# Fitting a minibinder to a universal stress protein

How can a small protein grip a surface that mixes acidic, basic and oily side chains, many of them on loops? Covering oily groups releases ordered water, but a polar group that loses its water needs a new partner. Here a 77-residue minibinder faces that problem on a universal stress protein from Desulfosarcina. All structures and binding outcomes come from computer prediction, with nothing measured at the bench.

Target: MKIMVCFDNSPESITALREAAQLAKAFQGDVLVVTSVAGDQQYYPKLIEPYEENLKEAQDYMEKMGISCQIKIAYRDVDSNVGEGLAEFAKEENVDKIVVGIRNRSKLGKLFLGSKAQTLLLMAHCPVVGVKKDNSEAVAPS

Starting binder: MMTREEAKELVKKGVEEARKRGIKAFKYKLGGQEIPVDVDDEEDFEYAVEDVHEAELLIHRRPELKDFMEIEFIIEN

Modelled complex:
Amino acid sequence: MKIMVCFDNSPESITALREAAQLAKAFQGDVLVVTSVAGDQQYYPKLIEPYEENLKEAQDYMEKMGISCQIKIAYRDVDSNVGEGLAEFAKEENVDKIVVGIRNRSKLGKLFLGSKAQTLLLMAHCPVVGVKKDNSEAVAPS
Amino acid sequence: MMTREEAKELVKKGVEEARKRGIKAFKYKLGGQEIPVDVDDEEDFEYAVEDVHEAELLIHRRPELKDFMEIEFIIEN
């Protein structure tokens, strides 16, 4: 089983990373951590270096958990939205499951799907797991 | 094709209009949801800008999704 995590270093994407680790353990699967970047940025190494550094930290986390992990930057067309680019990349990589963070507006008592998440759900070829930000007291297992 | 800066200006106009009316929060409609924006909350502002920009990019490439993804500001109280 190949599990893709949509990662942008936001709090919800860090929670998505953690959930993907649990899924990979349960299914003895491999993880692919992906950051979507507009394709015109690939020609500017200084713009790419922070994405690579964040992805490396995510990979280090997975390896400490004993999980086989690859990291990738998914370059999307400049006129493509992030969700569309992620769905296309997941299909190209033959991903079995996508894990994505959901915006947590808990101060309002509701969760909301942004444009990125809705696009991903409309276009993905495989199941999508939405993960809200981990702020529950009972979330971390000992 | 809308730039992120153009999307930011649209959300700023919504914030300015809400403030003129003494409204602490307005809403934008997206995919059947009404999503609130607190006029003083920077995080709400940035999410709204992202939503406007990303929705417009999708509509530009896939015009058949316009009715579902088109953002409408609702400034009333």

The binder presents its second helix, two strands and nearby loops. Below, residues numbered under 70 are the binder's, and those from 76 upward are the target's. Each mutant is made from the best design so far and compared with it.

## The second helix and neighbouring strand

Does Glu54Met + Arg62His improve or worsen predicted binding?

Result: It improves it, and both mutations are kept. On the second helix, Met54 retains the backbone hydrogen bond to the target's Asn81 and lies against Val82 and now Lys116. In the following loop, Arg62 only grazed Glu84 and Met123, whereas His62 hydrogen-bonds to the first and rests on the second. Either change could be responsible.

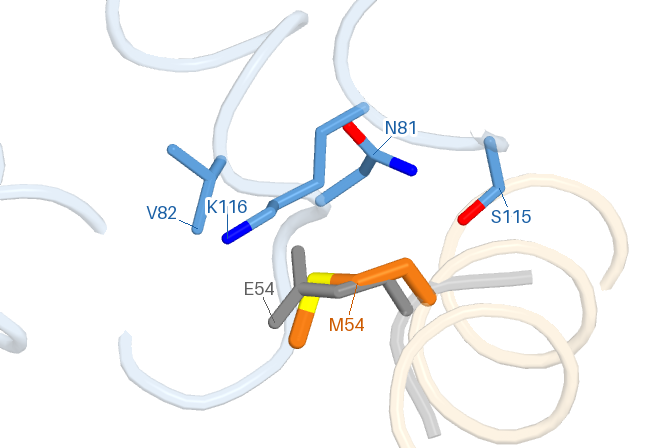
Glu54Met near Asn81, Val82, Ser115 and Lys116, with the old side chain gray, the new one orange and target residues blue. In every panel, a dashed line is a polar contact in that particular model; some don't hold up in repeat predictions, and the text doesn't count them.

Does the model favour or disfavour binding for Gly31Leu + Glu34Asp + Tyr47Ile + Asp51Asn?

Result: It strongly disfavours it, finding no reliable placement. Loop residue 31 and strand residue 34 had little contact, but on the helix Tyr47 lay against the target's Arg103 and Arg105, and Asp51 hydrogen-bonded to Ser115. Losing the ring or the charge are plausible causes.

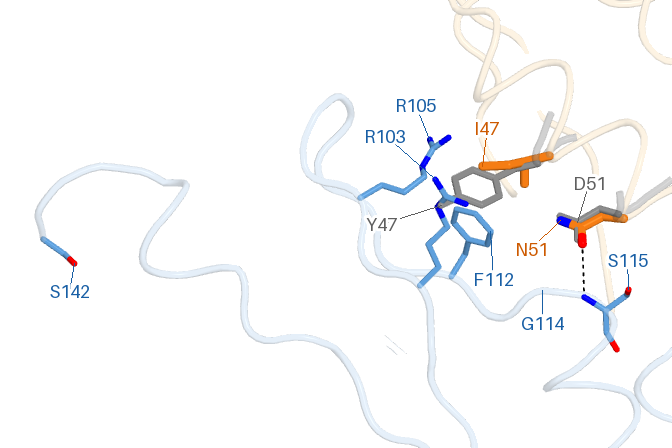
Asp51Asn and Tyr47Ile near Arg103, Arg105, Gly114 and Ser115.

Should we expect Gln33Leu to leave binding intact, or change it?

Result: Change it, for the worse. On the second strand, Gln33 touches the target's Phe112 and hydrogen-bonds to the backbone of Leu113. Leucine still meets Leu113 but cannot make that bond, which suggests that this oily neighbourhood needs a polar partner for its backbone.

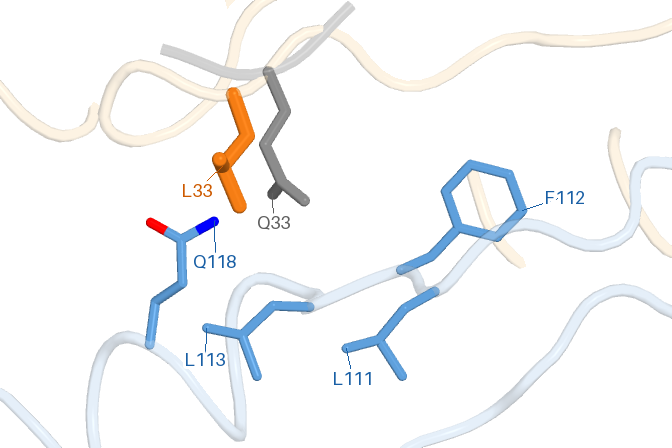
Gln33Leu beside Leu111, Phe112 and Leu113.

Is Leu58Thr predicted to be affinity-enhancing, affinity-reducing or neutral?

Result: Affinity-enhancing, and it is carried forward. Leu58, on the second helix, simply leans on the target's Asn81 and Thr119, while threonine hydrogen-bonds to both. A small side chain with a hydroxyl seems the better match for these polar neighbours.

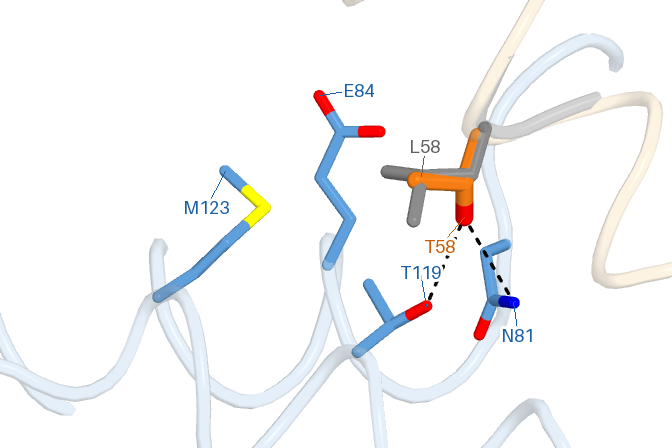
Leu58Thr among Asn81, Glu84, Thr119 and Met123.

## The loops and strand flanking the helix

What is the expected affinity change for His62Tyr + Met69Pro?

Result: A large decrease. Tyr62 reproduces histidine's contacts, but further along the loop Pro69 gives up methionine's hold on the target's Ser115 and Gln118. Asp51 also loses bonds to Ser115, and Thr58 its bond to Thr119. Proline, which restricts the backbone, is the likelier culprit, though it is not tested alone.

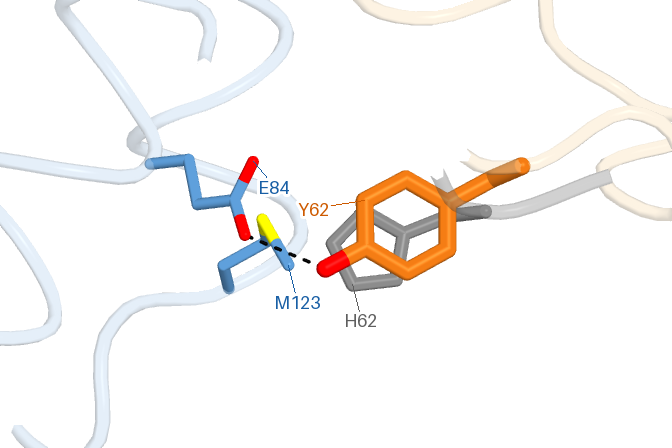
His62Tyr beside Glu84 and Met123.

Is Pro36Tyr + Tyr47Lys + Met54Gln + Leu57Glu predicted to improve or worsen binding?

Result: To worsen it greatly, leaving no trustworthy complex. The strand's Pro36 covered the target's Leu108 and Phe112, and the helix's Met54 covered Val82. Lys47 would bring positive charge toward two arginines, and Glu57 negative charge toward Asp79, so several explanations compete.

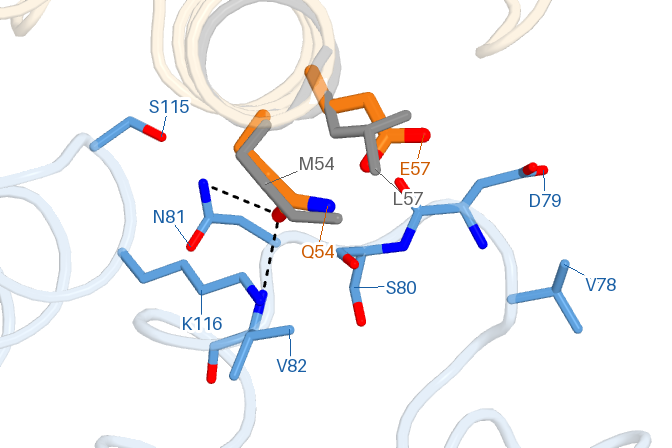
Met54Gln and Leu57Glu near Asp79, Ser80, Asn81, Val82 and Lys116.

Does Pro36Asp + Met69Gly favour or disfavour binding in the model?

Result: It disfavours it. Asp36 keeps the backbone hydrogen bond to the target's Arg105 but abandons Leu108 and Phe112, which are poor partners for a charge. Gly69 makes no lasting contact, and Asp51 again loses bonds to Ser115. Lost packing at either position could explain the decline.

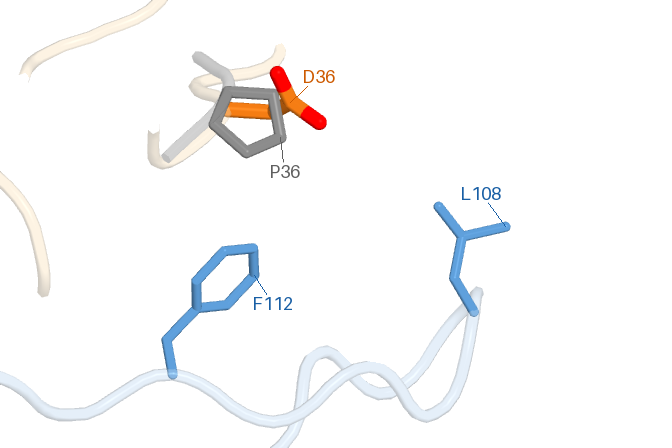
Pro36Asp beside Leu108 and Phe112.

## The helix face and the binder's amino terminus

Would you expect Met1Ser + Leu57Lys + Thr58His + Arg61His to preserve binding or change it?

Result: Change it, much for the worse, with no dependable docking. Terminal Met1 and helical Leu57 rested on the target's Asp79, Thr58 supplied hydrogen bonds, and Arg61 formed salt bridges with Asp77, Asp79 and Glu84. Histidine, shorter and mostly uncharged, probably cannot replace that arginine, but the other mutations may contribute.

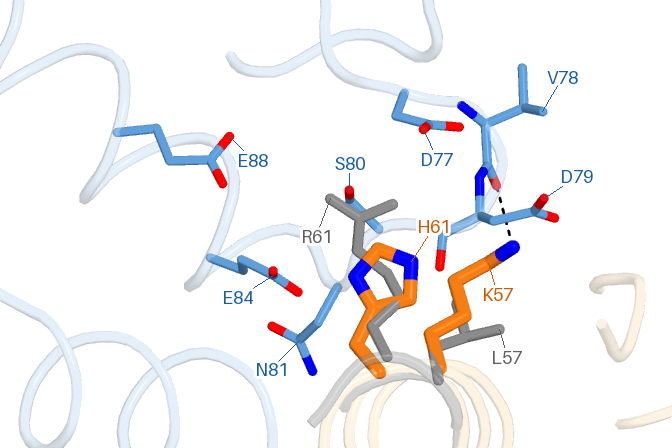
Arg61His and Leu57Lys near Asp77, Asp79, Ser80, Glu84 and Glu88.

How should His60Phe be classified: predicted to enhance affinity, reduce it or be neutral?

Result: Neutral, so it is not adopted. Near the end of the helix, histidine only brushes the target's Asp79, while phenylalanine settles against it. The extra contact brings no evident benefit here.

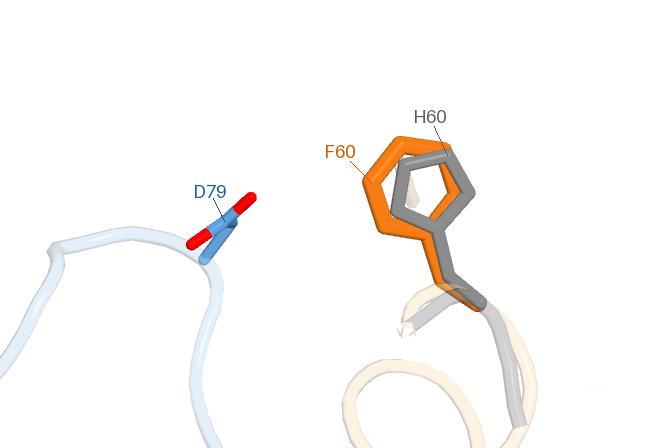
His60Phe beside Asp79.

What affinity change is expected for Met1Gly + Glu50Asp?

Result: An increase, and this becomes the best design so far. Gly1 lets go of the target's Asp79, and the shorter Asp50 on the helix loses the salt bridge to Lys116. Those losses do not explain a gain, but adjustments elsewhere might: Tyr28 and Asp51 now engage Arg105 and Tyr47 hydrogen-bonds to Arg103, although other salt bridges to these arginines disappear.

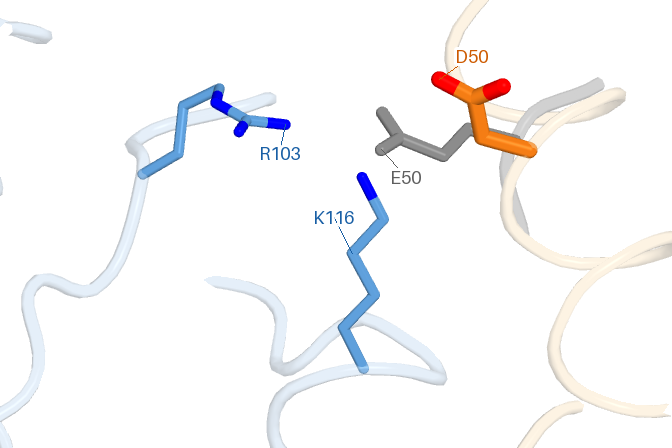
Glu50Asp near Arg103 and Lys116.

Does Ala55Leu + Leu57Val improve or worsen computed binding?

Result: It worsens it sharply. Both helix positions keep their contacts, 55 skimming the target's Asn81 and Ser115, and 57 resting on Asp79 and Ser80. Yet Met54 leaves Val82, Met69 leaves Gln118 and Tyr47 loses its hydrogen bond to Arg103. Added bulk at 55, or valine's weaker preference for helices, may disturb the fit.

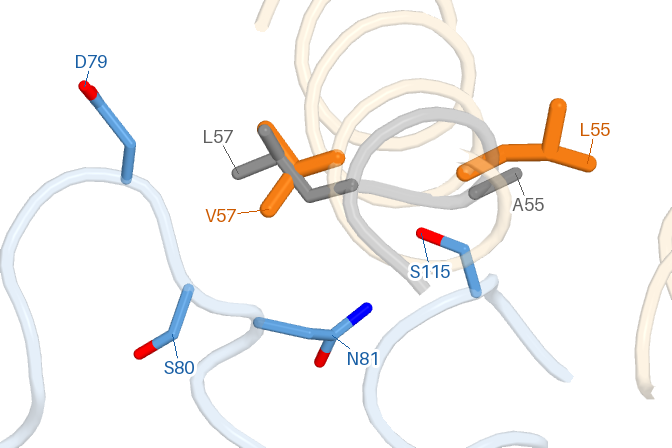
Leu57Val and Ala55Leu near Asp79, Ser80, Asn81 and Ser115.

## Around the rim of the interface

Is Glu34His + Asp41Glu + Ala55Gly + Leu65Asp predicted to favour or disfavour binding?

Result: To disfavour it heavily, with no credible bound arrangement. Loop residue Asp41 had a salt bridge to the target's Lys107, and the other three made only glancing contacts. Glycine could loosen the helix, and Asp65 would put a charge near oily Leu122, but the contacts do not single out a cause.

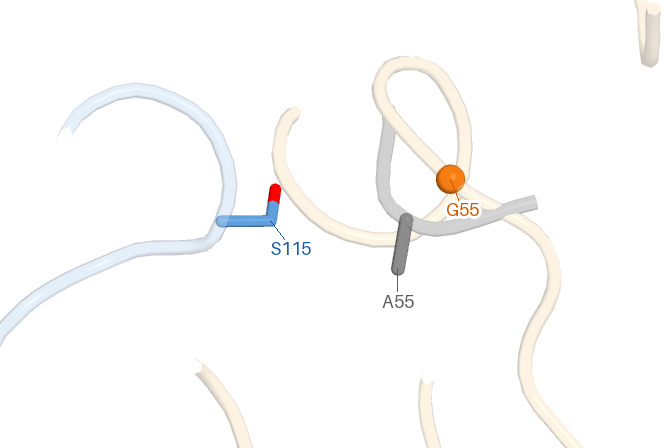
Ala55Gly near Ser115, with the mutant laid onto the earlier design's pose.

Should Gly14Val be expected to leave binding intact, or change it?

Result: Leave it essentially intact, and the mutation is not kept. Position 14 lies on the first helix, where neither residue steadily touches the target. Tyr47 and Asp51 each lose a hydrogen bond with little apparent cost, so not every lost bond matters.

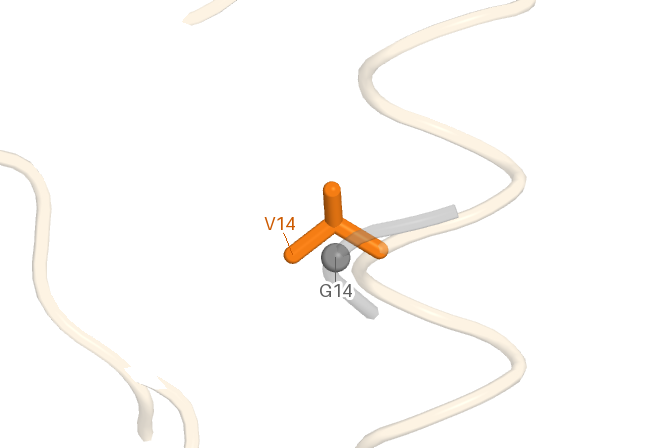
Gly14Val, with no target residue close enough to draw.

Does the model class Leu30Trp + Asp50Glu as affinity-enhancing, affinity-reducing or neutral?

Result: Strongly affinity-reducing. On the first strand, Trp30 covers the target's Gly114, Ser115 and Gln118 as leucine did, but loses a backbone hydrogen bond to Gln118. Glu50 gains nothing, and all of Asp51's bonds to Ser115 vanish. Since earlier designs held those bonds with Glu50 present, crowding by tryptophan is a reasonable suspicion.

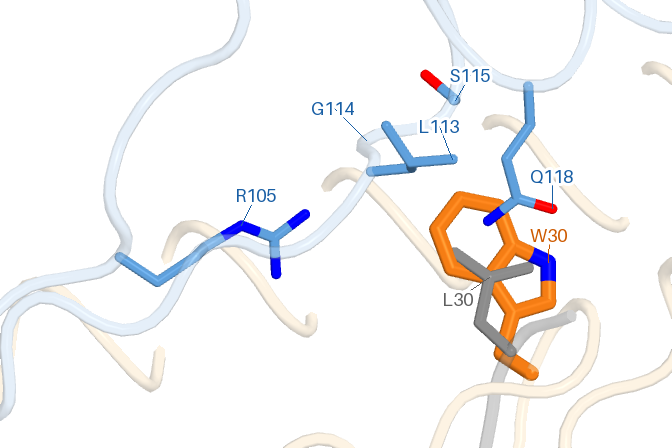
Leu30Trp near Leu113, Gly114, Ser115 and Gln118.

What is the expected effect on affinity of Gly31His + Tyr47Gln + Asp50Gln + Leu65Tyr?

Result: A steep decrease. His31 remains marginal, Gln50 gains a hydrogen bond to the target's Lys116, and loop residue Tyr65 reaches Leu122 and Met123. However, Gln47 largely loses tyrosine's hold on Arg103 and Arg105. Aromatic rings pair well with arginine, so this loss may outweigh the gains.

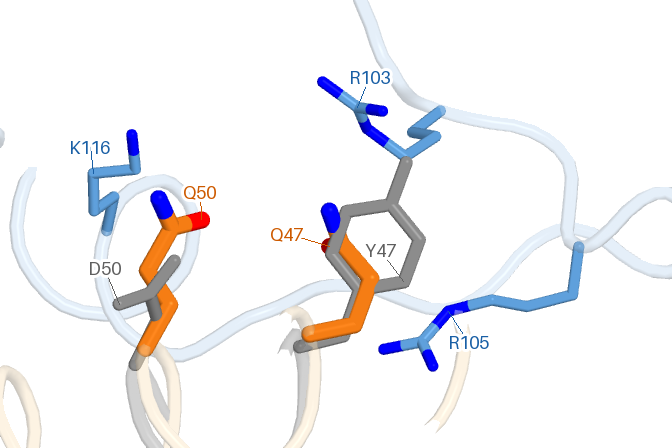
Tyr47Gln and Asp50Gln near Arg103, Arg105 and Lys116.

## Around the target's acidic loop

Is binding predicted to improve or worsen with Gly1Phe + Ile23Ala + Gly31Asn + His60Phe?

Result: To improve, and all four are carried forward. Phe1 reaches the target's Val78 and Asp79, Phe60 also meets Asp79, and Asn31 hydrogen-bonds to Gln118, which glycine hardly reached. Loop position 23 stays clear of the target. Elsewhere, Asp50 pairs with Lys116 and Arg61 with Glu88. His60Phe was neutral alone, so the gain probably involves the other mutations.

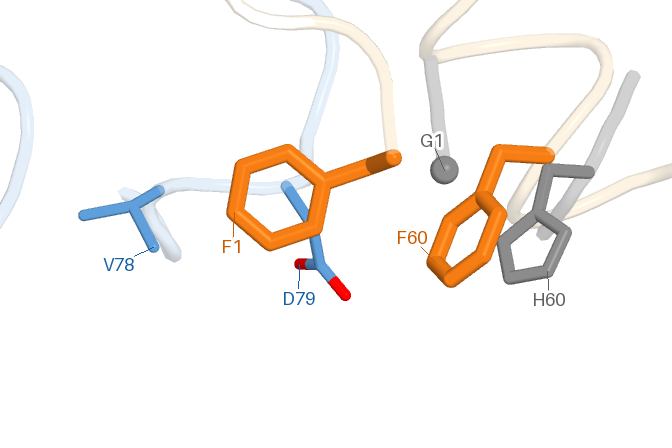
Gly1Phe and His60Phe beside Val78 and Asp79.

Do the predictions favour or disfavour binding for Phe60Met + Arg61Gln?

Result: They disfavour it by a wide margin. At the helix's end, Met60 loses the target's Asp79, and Gln61 trades arginine's salt bridges with Asp77, Asp79, Glu84 and Glu88 for a hydrogen bond to Asp79's backbone. Phe1 also slips off Val78. Removing the positive charge from this acidic cluster is the likeliest cause.

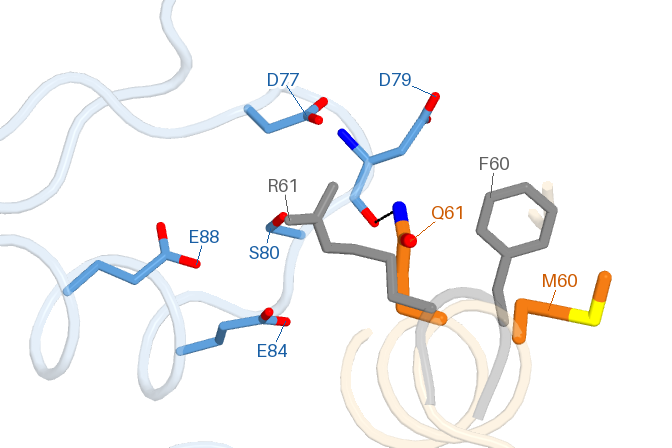
Arg61Gln and Phe60Met near Asp77, Asp79, Ser80, Glu84 and Glu88.

Should we expect Met54Lys + Leu57Glu to maintain binding or change it?

Result: Change it, greatly for the worse, and no convincing complex forms. On the helix, Met54 lay against the target's Val82 and Lys116, and Leu57 against Asp79 and Ser80. Lys54 would approach another lysine and Glu57 an aspartate, so repulsion at either position is plausible.

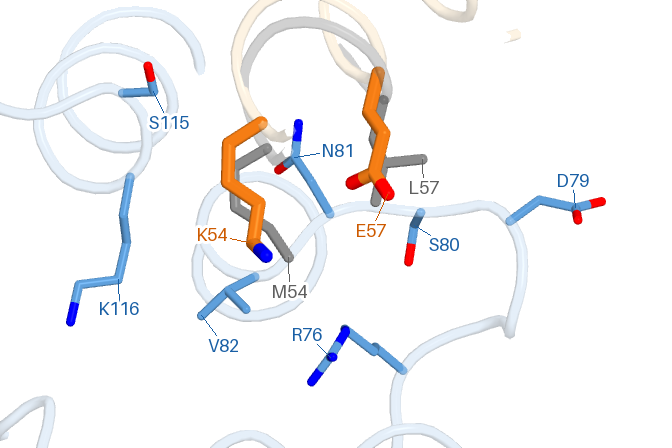
Met54Lys and Leu57Glu near Asp79, Ser80, Asn81, Val82 and Lys116.

## The interface as a whole

The best design overall is predicted to bind far better than the starting one, with a confidently modelled interface. It carries Met1Phe + Ile23Ala + Gly31Asn + Glu50Asp + Glu54Met + Leu58Thr + His60Phe + Arg62His.

Final binder: FMTREEAKELVKKGVEEARKRGAKAFKYKLNGQEIPVDVDDEEDFEYAVDDVHMAELTIFRHPELKDFMEIEFIIEN

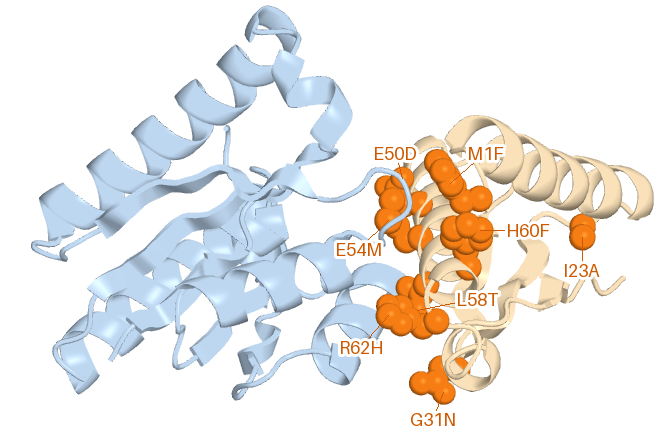
The final complex, with the target pale blue, the binder pale orange and side chains that differ from the start as orange spheres.

What does this target want from a binder? The predictions favour polar partners for its polar groups. The clearest cases, each tested alone, are binder Thr58 between the target's Asn81 and Thr119, and Gln33 at the backbone of Leu113.

Evidence from combined mutations is less direct. It favours Arg61 in the acidic cluster with His62 beside it, Tyr47 against Arg103, Asp51 at Ser115 and Asn31 at Gln118. Nonpolar side chains appear to suit the surrounding positions: Met54 on Val82, Leu57 on Asp79 and Ser80, Pro36 on Leu108 and Phe112, Phe1 on Val78, and Leu30 and Met69 beside Ser115.

The predictions argue against placing like charges together at 47, 54 or 57, removing the charge at 61, adding bulk at 30 or 55, and stripping away the packing at 36 or 69. Extra contacts at the rim seem worthwhile only when these central interactions survive.